# Fitting a helical minibinder to a Lachnospiraceae Hpt domain

An isoleucine sits where a loop of the target runs into a helix, and side chains from two of the binder's helices close around it. The target is an Hpt domain from Lachnospiraceae, possibly part of a larger protein, and the binder is an 83-residue minibinder.

Target sequence: MRKFLLKFLDDKSYADLERTLSEGDYKEAFRAAHTLKGVCQNLSLISIYQVSSQLTEELRNEDTAVPGNPNISDYMSKVTAEYHKTIEAIQELE

Starting binder: SEYEEAVAGMSEEEKRAYFRLLRLSLEAFESLARAKAAEGRYPEKVRRMERLVERLRRAIERGDLAEALRLNEEIARIYFAMQ

Predicted complex (target, then binder):
Amino acid sequence: MRKFLLKFLDDKSYADLERTLSEGDYKEAFRAAHTLKGVCQNLSLISIYQVSSQLTEELRNEDTAVPGNPNISDYMSKVTAEYHKTIEAIQELE
Amino acid sequence: SEYEEAVAGMSEEEKRAYFRLLRLSLEAFESLARAKAAEGRYPEKVRRMERLVERLRRAIERGDLAEALRLNEEIARIYFAMQ
């Protein structure tokens, strides 16, 4: 349990998601969000799983994975908030 | 139990970290249970999930880390089994 949670601190999918969204690369952002969702499901990090799943679905189709879609920015804001809260808690296990 | 043994070996700092993660899970499970109830596909599993989420909330409130960790894993198993 503890050692798998500590490995989450090394996962790059959140940073990749942040970077690819800032670049407007929505196909790579989808892949990063999908990876983050899967990692969180495997680790039972349910709060990030929930919001990353919502973002993954919004990025899945090219009709919605477009600049200016407010759902993408809203879901990403929630992903960022849950990510930092989760990281801070896991860092207490170090 | 295995949870009781794991908790017995934890420092106070470790216990606080797990309670922080459990409170995040609780909030998420409450939201996920509401969404699954609205789908209407698995009424018996949703009802069981709702009961366990309430028990998780109470375990966290009374500081029962071993029970809260056990419930968190059981709830996740039920949730991910729903299609």
């Amino acid at each position: 349990m503890r050692k798998f949670l500590l490995k989450f601190l090394d996962d790059k999918s959140y940073a990749d998601l942040e970077r690819t969204l800032s670049e407007g690369d929505y196909k790579e952002a989808f892949r990063a969000a999908h990876t983050l969702k899967g990692v969180c499901q495997n680790l039972s990090l349910i709060s990030i799983y929930q919001v990353s799943s919502q973002l993954t679905e919004e990025l899945r189709n090219e009709d919605t994975a477009v600049p200016g879609n407010p759902n993408i920015s809203d879901y990403m804001s929630k992903v960022t908030a849950e990510y930092h809260k989760t990281i801070e808690a896991i860092q207490e296990l170090e | 139990s295995e949870y009781e043994e794991a908790v017995a070996g934890m420092s106070e700092e470790e216990k606080r970290a797990y309670f922080r993660l459990l409170r995040l899970s609780l909030e998420a499970f409450e939201s996920l249970a509401r969404a699954k109830a609205a789908e209407g596909r698995y009424p018996e599993k949703v009802r069981r999930m709702e009961r366990l989420v309430e028990r998780l909330r109470r375990a966290i409130e009374r500081g029962d880390l071993a029970e809260a960790l056990r419930l968190n894993e059981e709830i996740a198993r039920i949730y991910f089994a729903m299609q």

That isoleucine is the target's Ile46. The binder's second helix runs past it and along the target's C-terminal helix, while the fourth supplies Phe80. All structures and changes in binding here are computed from predicted interfaces, not measured. Each mutant is compared with its parent, the best design up to that point.

## 1. Ser11 to Thr

Changing the binder's Ser11 to Thr leaves predicted affinity about the same. Neither side chain makes steady contact with the target from this loop, so the extra methyl group has nothing to engage. The starting design remains the parent.

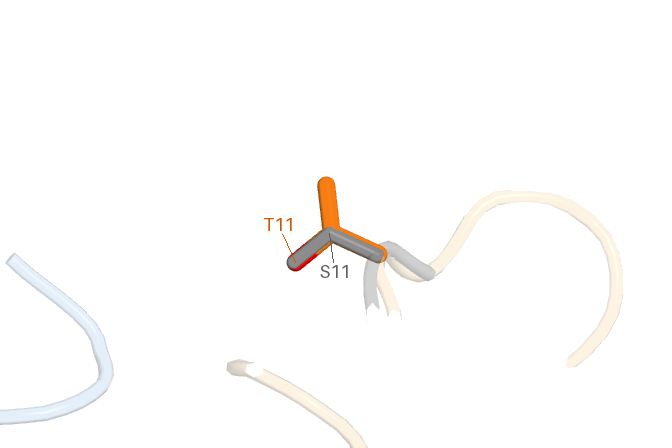
Ser11 to Thr, with the old side chain gray and the new one orange; target residues, blue in these close-ups, are too distant to appear here. Only one of the repeated predictions is pictured each time, with dashes for its possible hydrogen bonds; only those that persist from model to model count as bonds in the text.

## 2. Ala28 to Phe and Leu69 to Lys

With Ala28 changed to Phe and Leu69 to Lys, the binder is predicted to bind much more weakly. Ala28, on helix 2, rests against the target's Ile46 and Ser47. Phe also reaches Gln50, but farther along the helix the binder's Ala17 loses the target's Glu92 and Leu93, as though the ring levers the helix aside. Position 69, on helix 4, has no steady target contact either way, though Lys could affect the fold. Neither substitution is kept.

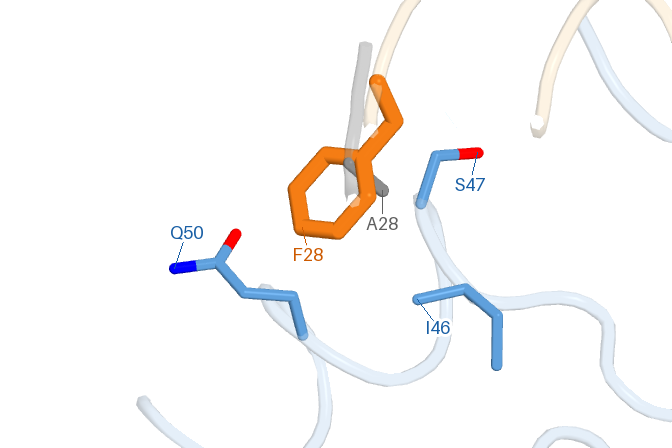
Ala28 to Phe beside the target's Ile46, Ser47 and Gln50.

## 3. Leu32 to Val and Phe80 to His

Predicted affinity falls when Leu32 becomes Val and Phe80 becomes His. On helix 2, Val still meets the target's Gln50, although the neighboring binder Ser31 loses its hydrogen bond to that residue. His80 retains the target's Gln41 and Tyr49 but gives up Ile46. A smaller, polar ring probably covers this patch less well, but either substitution could contribute. The parent stands.

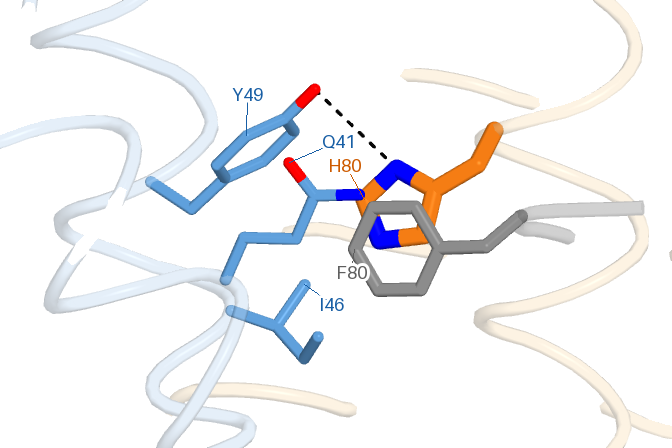
Phe80 to His near the target's Gln41, Ile46 and Tyr49.

## 4. Leu21 to Phe and Phe80 to Glu

The mutant carrying Leu21 to Phe and Phe80 to Glu is expected to be a much weaker binder. No reliable bound arrangement emerges, so its contacts are uncertain. In the parent, Leu21 on helix 2 nestles against the target's Thr86, Ala89 and Ile90. Phe may be too bulky there, and Glu80 would bring a charge to Ile46 and Tyr49. Both are dropped.

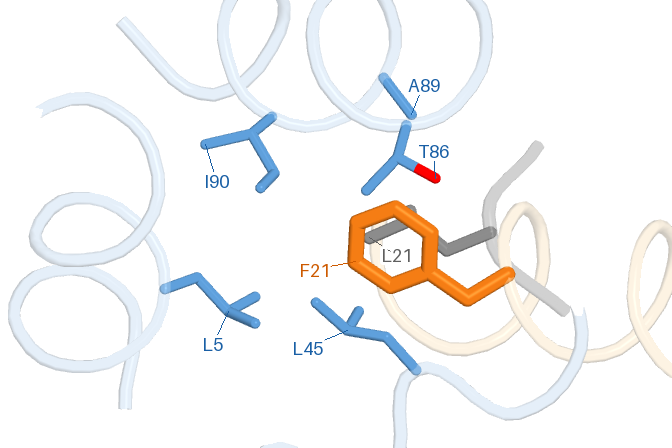
Leu21 to Phe among the target's Leu5, Leu45, Thr86, Ala89 and Ile90.

## 5. Glu13 to Arg

Replacing Glu13 with Arg gives a mutant predicted to bind more tightly. Glu13, early in helix 2, only grazes the target's Glu92, which carries the same charge. Arg lies against that residue and hydrogen-bonds to its backbone. A long, positive donor plausibly suits the acidic end of the target, where the last turn of helix leaves carbonyls exposed. This mutant becomes the parent.

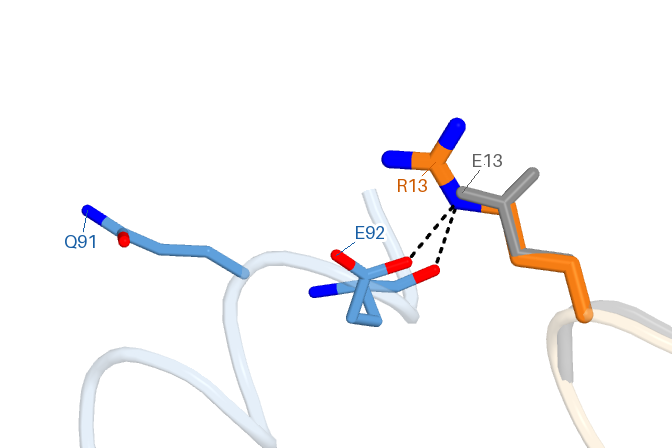
Glu13 to Arg beside the target's Gln91 and Glu92.

## 6. Glu14 to Phe and Phe80 to Leu

Glu14 to Phe together with Phe80 to Leu is expected to make a weaker binder. On helix 2, Phe14 still touches the target's Arg2 and Leu93 but cannot form the salt bridge Glu made with Arg2. Leu80 holds only Tyr49, losing Gln41 and Ile46. The binder's Arg13 also loses its backbone hydrogen bond. New contacts with the target's Met1 apparently do not compensate, and the parent is unchanged.

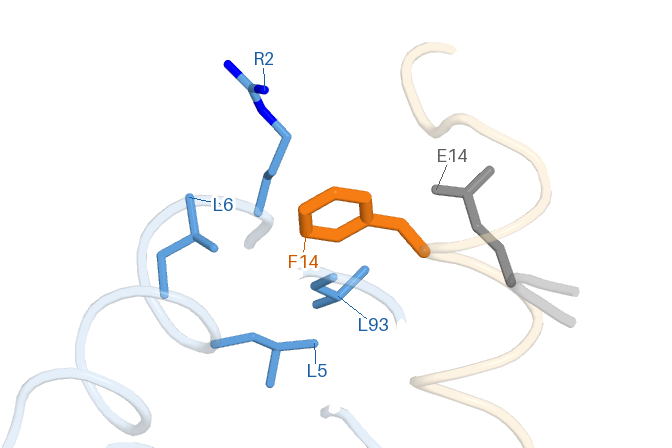
Glu14 to Phe near the target's Arg2, Leu5, Leu6 and Leu93.

## 7. Leu21 to His and Leu32 to Arg

When Leu21 becomes His and Leu32 becomes Arg, predicted affinity falls sharply. The modelled complex is too uncertain to read contacts from. His would put a polar ring into the largely nonpolar hollow by the target's Ala89 and Ile90, a plausible cost, but Arg32 near Gln50 may share the blame. Neither is carried forward.

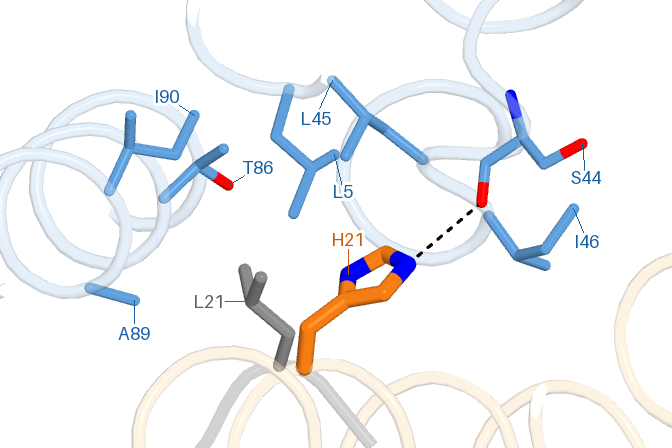
Leu21 to His with the target's Leu45, Thr86, Ala89, Ile90 and nearby residues.

## 8. Ala28 to Asn

Changing Ala28 to Asn yields a mutant predicted to bind much worse. Asn keeps the target's Ser47 but loses Ile46, and the binder's Ser31 no longer hydrogen-bonds to Gln50. Taken with the Phe mutant, this suggests that the helices approach too closely here for a larger side chain, whether polar or not. Ala stays.

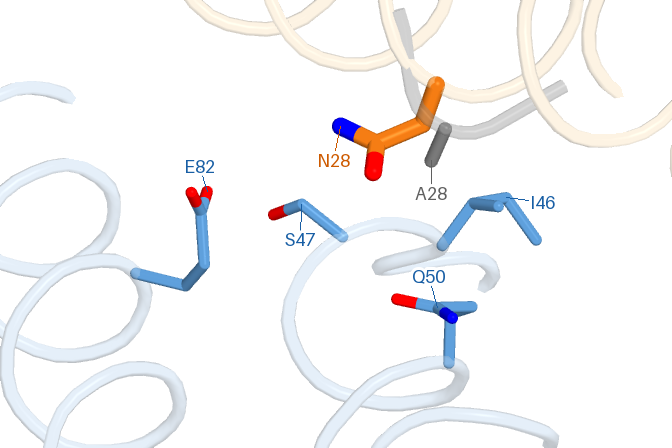
Ala28 to Asn near the target's Ile46, Ser47, Gln50 and Glu82.

## 9. Ala17 to Gly and Ser25 to Asn

With Ala17 to Gly and Ser25 to Asn, both on helix 2, the mutant is expected to be a stronger binder. Ser25 only skims the target's Ser44 and Ile46, whereas Asn hydrogen-bonds to the backbone of both and leans on Ile46. Gly17 gives up most of Ala's contact with the target's Glu92 and Leu93, perhaps letting the helix settle closer. The binder's Arg13 gains backbone hydrogen bonds to Gln91 and Glu94, and its Arg16 forms a salt bridge with Glu92. The credit cannot be divided, and both substitutions enter the new parent.

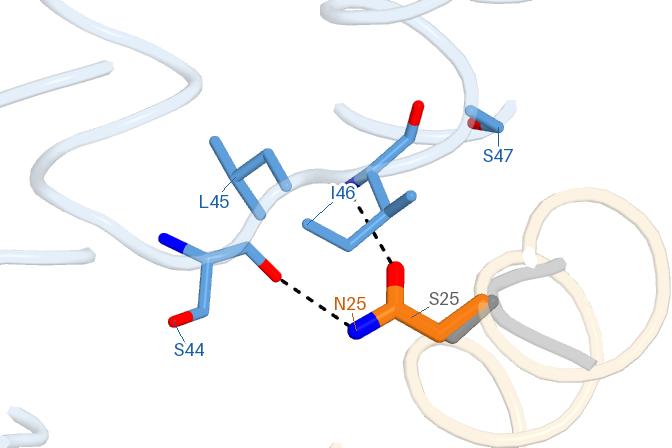
Ser25 to Asn against the target's Ser44, Leu45, Ile46 and Ser47.

## 10. Arg20 to Lys and Leu32 to Phe

Arg20 to Lys combined with Leu32 to Phe has little effect on predicted affinity. Arg20, on helix 2, bridges the target's Glu88 and Glu92, while Lys keeps only the Glu92 bridge. Phe32 scarcely reaches the target's Gln50, which trades its hydrogen bond with the binder's Ser31 for one with the Ala28 backbone. The binder's Tyr79 gains contact with Ile46 and Tyr49, so losses and gains may cancel. The parent is retained.

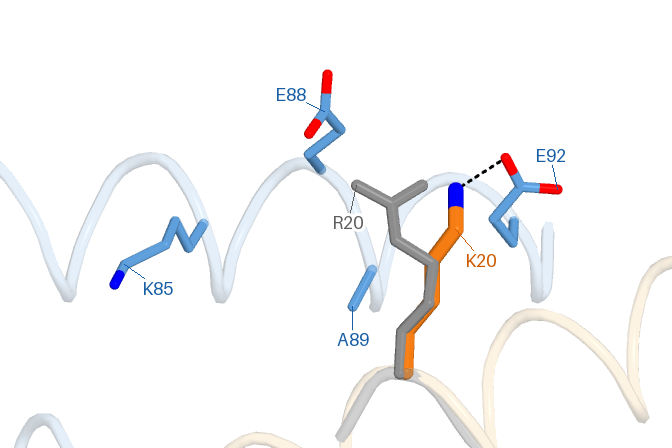
Arg20 to Lys near the target's Lys85, Glu88, Ala89 and Glu92.

## 11. Leu24 to Arg

The Leu24 to Arg mutant is predicted to bind about as well as the parent. Both side chains lie along the target's Lys85, midway down the binder's helix 2. Arg adds a salt bridge to the target's Glu82 but brings its positive charge close to Lys85, which probably offsets the gain. Leu is kept.

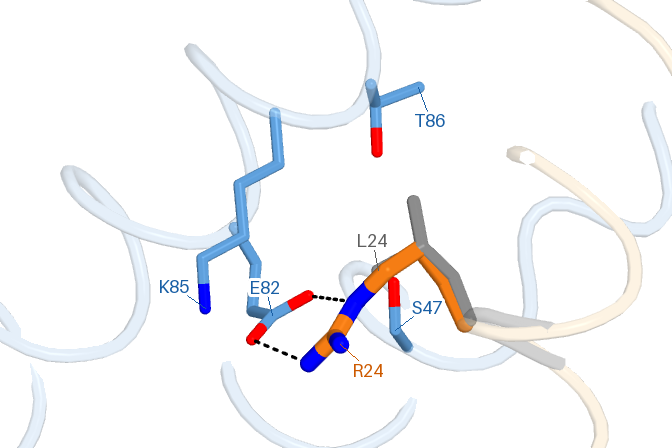
Leu24 to Arg with the target's Ser47, Glu82, Lys85 and Thr86.

## 12. Leu24 to Tyr and Leu69 to Phe

Predicted affinity holds steady with Leu24 to Tyr and Leu69 to Phe. Tyr rests on the target's Lys85 as Leu and Arg do, suggesting that several sizeable side chains will serve. Phe69 loses Leu's faint contact with the target's Met1. The binder's Asn72 gains a hydrogen bond to Ser44 while its Glu14 slips off Leu93. Neither substitution is adopted.

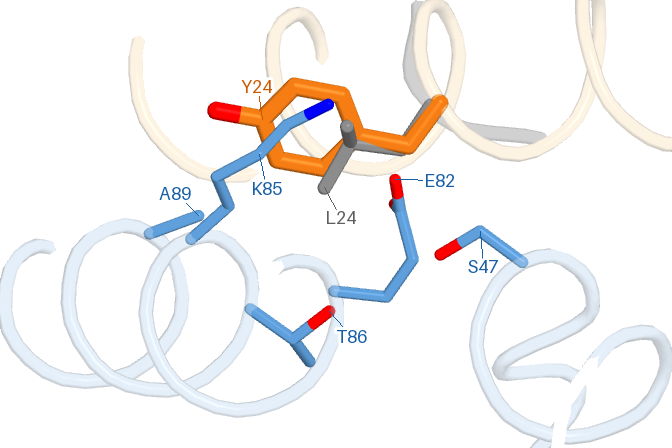
Leu24 to Tyr near the target's Glu82, Lys85, Thr86 and Ala89.

## 13. Ser31 to Asn

Swapping Ser31 for Asn makes no real difference to predicted binding. From this end of helix 2, either residue hydrogen-bonds to the target's Gln50. Asn adds some side-chain contact, but at the edge of the interface that seems to count for little. Ser remains.

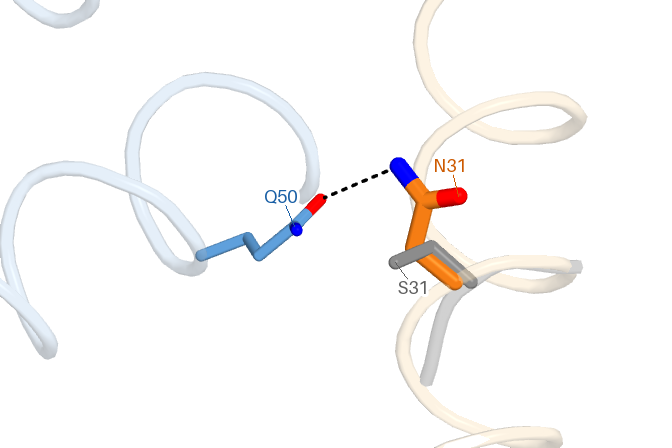
Ser31 to Asn beside the target's Gln50.

## 14. Arg20 to Asp and Asn25 to Met

The binder with Arg20 to Asp and Asn25 to Met is predicted to bind far more weakly. Asp forfeits the salt bridges to the target's Glu88 and Glu92 and sets a negative charge beside Glu92, which also loses its bridges to the binder's Arg13 and Arg16. Met touches the target's Leu45 and Ile46 but makes none of Asn's hydrogen bonds. Either change could be costly, and both are discarded.

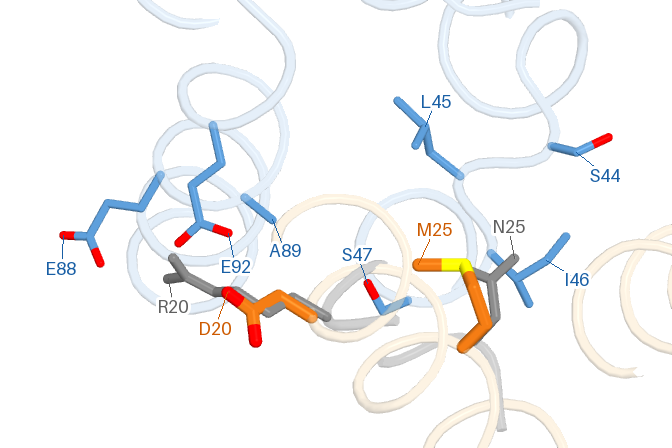
Asn25 to Met and Arg20 to Asp, with the target's Ser44 to Ser47, Glu88, Ala89 and Glu92.

## 15. Asn25 to Ile

Predicted affinity falls steeply when Asn25 alone becomes Ile. Ile still touches the target's Ile46, but the hydrogen bonds to the Ser44 and Ile46 backbone disappear. Like Met, it probably covers polar backbone groups without giving them a partner. This isolates the value of Asn over a hydrophobic residue here, and Asn stays.

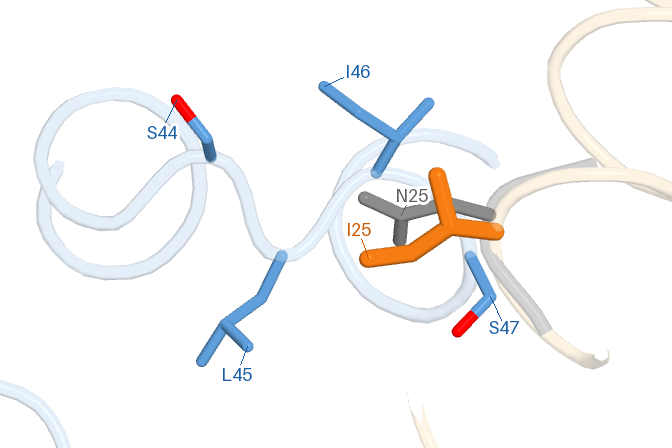
Asn25 to Ile against the target's Ser44, Leu45, Ile46 and Ser47.

## 16. Glu14 to Ala

Trimming Glu14 to Ala leaves the mutant expected to bind much like the parent. The salt bridge to the target's Arg2 goes, and only glancing contacts with Glu92 and Leu93 remain. That bridge seems dispensable, perhaps because water competes for it, so its loss is unlikely to explain the sixth mutant. The parent keeps Glu.

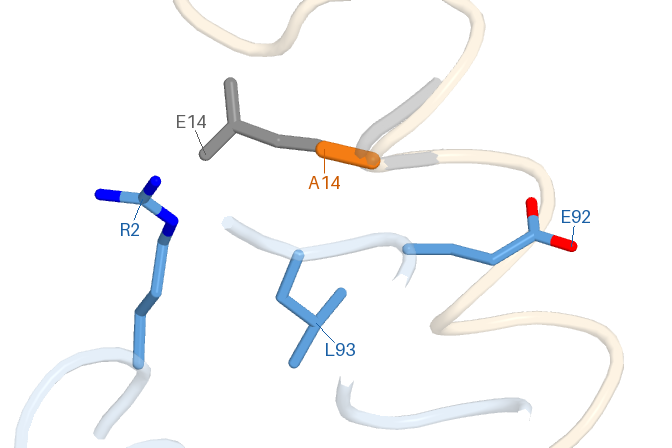
Glu14 to Ala near the target's Arg2, Glu92 and Leu93.

## 17. Arg13 to Gln and Leu21 to Glu

Arg13 to Gln paired with Leu21 to Glu is predicted to bind much worse. Gln keeps the backbone hydrogen bond to the target's Glu92 but loses the salt bridge and the bonds to Gln91 and Glu94. Glu21 leaves the target's Thr86, Ala89 and Ile90 for Leu45, probably because a charge is hard to bury in that hollow. Their shares cannot be separated, and neither is kept.

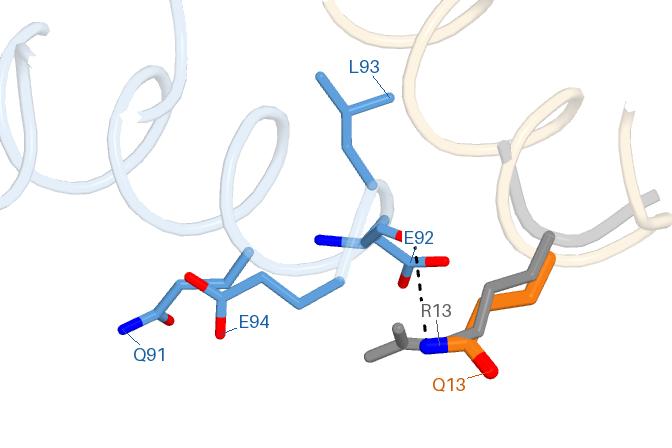
Arg13 to Gln beside the target's Gln91, Glu92, Leu93 and Glu94.

## 18. Tyr18 to Ala and Tyr79 to Asn

With Tyr18 to Ala and Tyr79 to Asn, the mutant is expected to be a weaker binder. Tyr18, on helix 2, covers the target's Met1, Leu5 and Leu93, while Ala just brushes Leu93. Position 79, on helix 4, only grazes the target's Tyr49 before and after. The uncovered hydrophobic patch is the likelier cause, though this is not isolated. Both tyrosines stay.

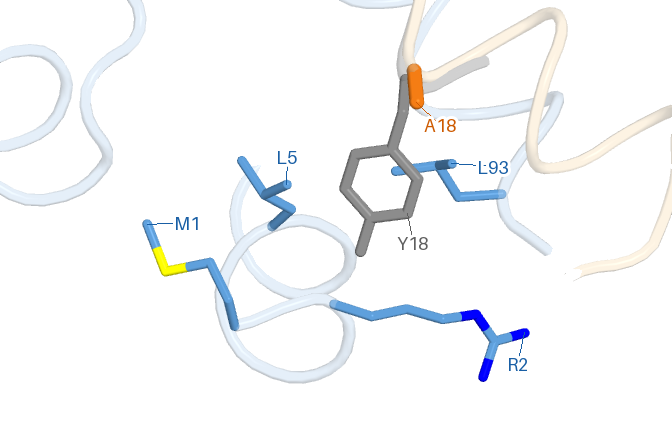
Tyr18 to Ala near the target's Met1, Arg2, Leu5 and Leu93.

## 19. Arg13 to Lys and Gly17 to Val

Changing Arg13 to Lys and Gly17 to Val leaves predicted affinity roughly level. Lys loses Arg's hydrogen bonds and salt bridge and hardly reaches the target's Glu92, while Val makes firm contact with Glu92 and Leu93. Added packing may offset the lost polar contacts, and Gly is evidently not essential in this combination. The parent stands.

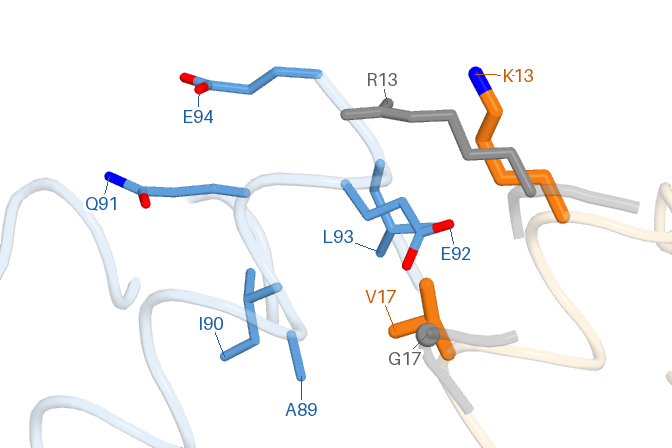
Arg13 to Lys and Gly17 to Val along the target's Ala89 to Glu94.

## What this target wants from a binder

The best design is the ninth mutant, carrying Glu13 to Arg, Ala17 to Gly and Ser25 to Asn. It is predicted to bind much more tightly than the starting design, with a confidently modelled interface.

Final binder: SEYEEAVAGMSEREKRGYFRLLRLNLEAFESLARAKAAEGRYPEKVRRMERLVERLRRAIERGDLAEALRLNEEIARIYFAMQ

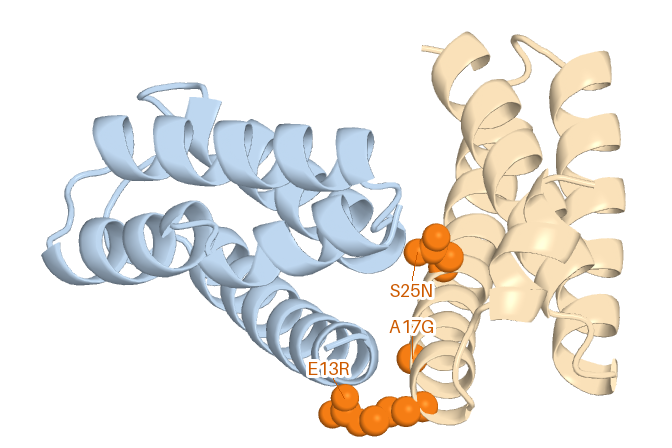
The final complex, with the target pale blue, the binder pale orange and side chains that differ from the start shown as orange spheres.

The predictions favor a binder whose second helix matches the target's chemistry along its length. The target's acidic C-terminal end suits positive residues at binder positions 13, 16 and 20, with Arg13 also bonding to the backbone. Around the target's Ile46, the clearest preferences are Asn25, to satisfy the backbone, and the small Ala28.

Hydrophobic contact appears best supplied by the binder's Leu21 against Thr86, Ala89 and Ile90, Tyr18 over Met1, Leu5 and Leu93, and Phe80 against Ile46 and Tyr49. Every mutant replacing one of these is predicted to bind worse, though each also carries a second substitution. Binder positions 11, 24 and 31 tolerate the changes tried, as position 14 tolerates Ala, and extra contacts alone do not reliably raise predicted affinity.

The predictions argue against acidic residues facing the target's Glu92, bulk at binder position 28, hydrophobic residues at 25, and polar or oversized ones at 21.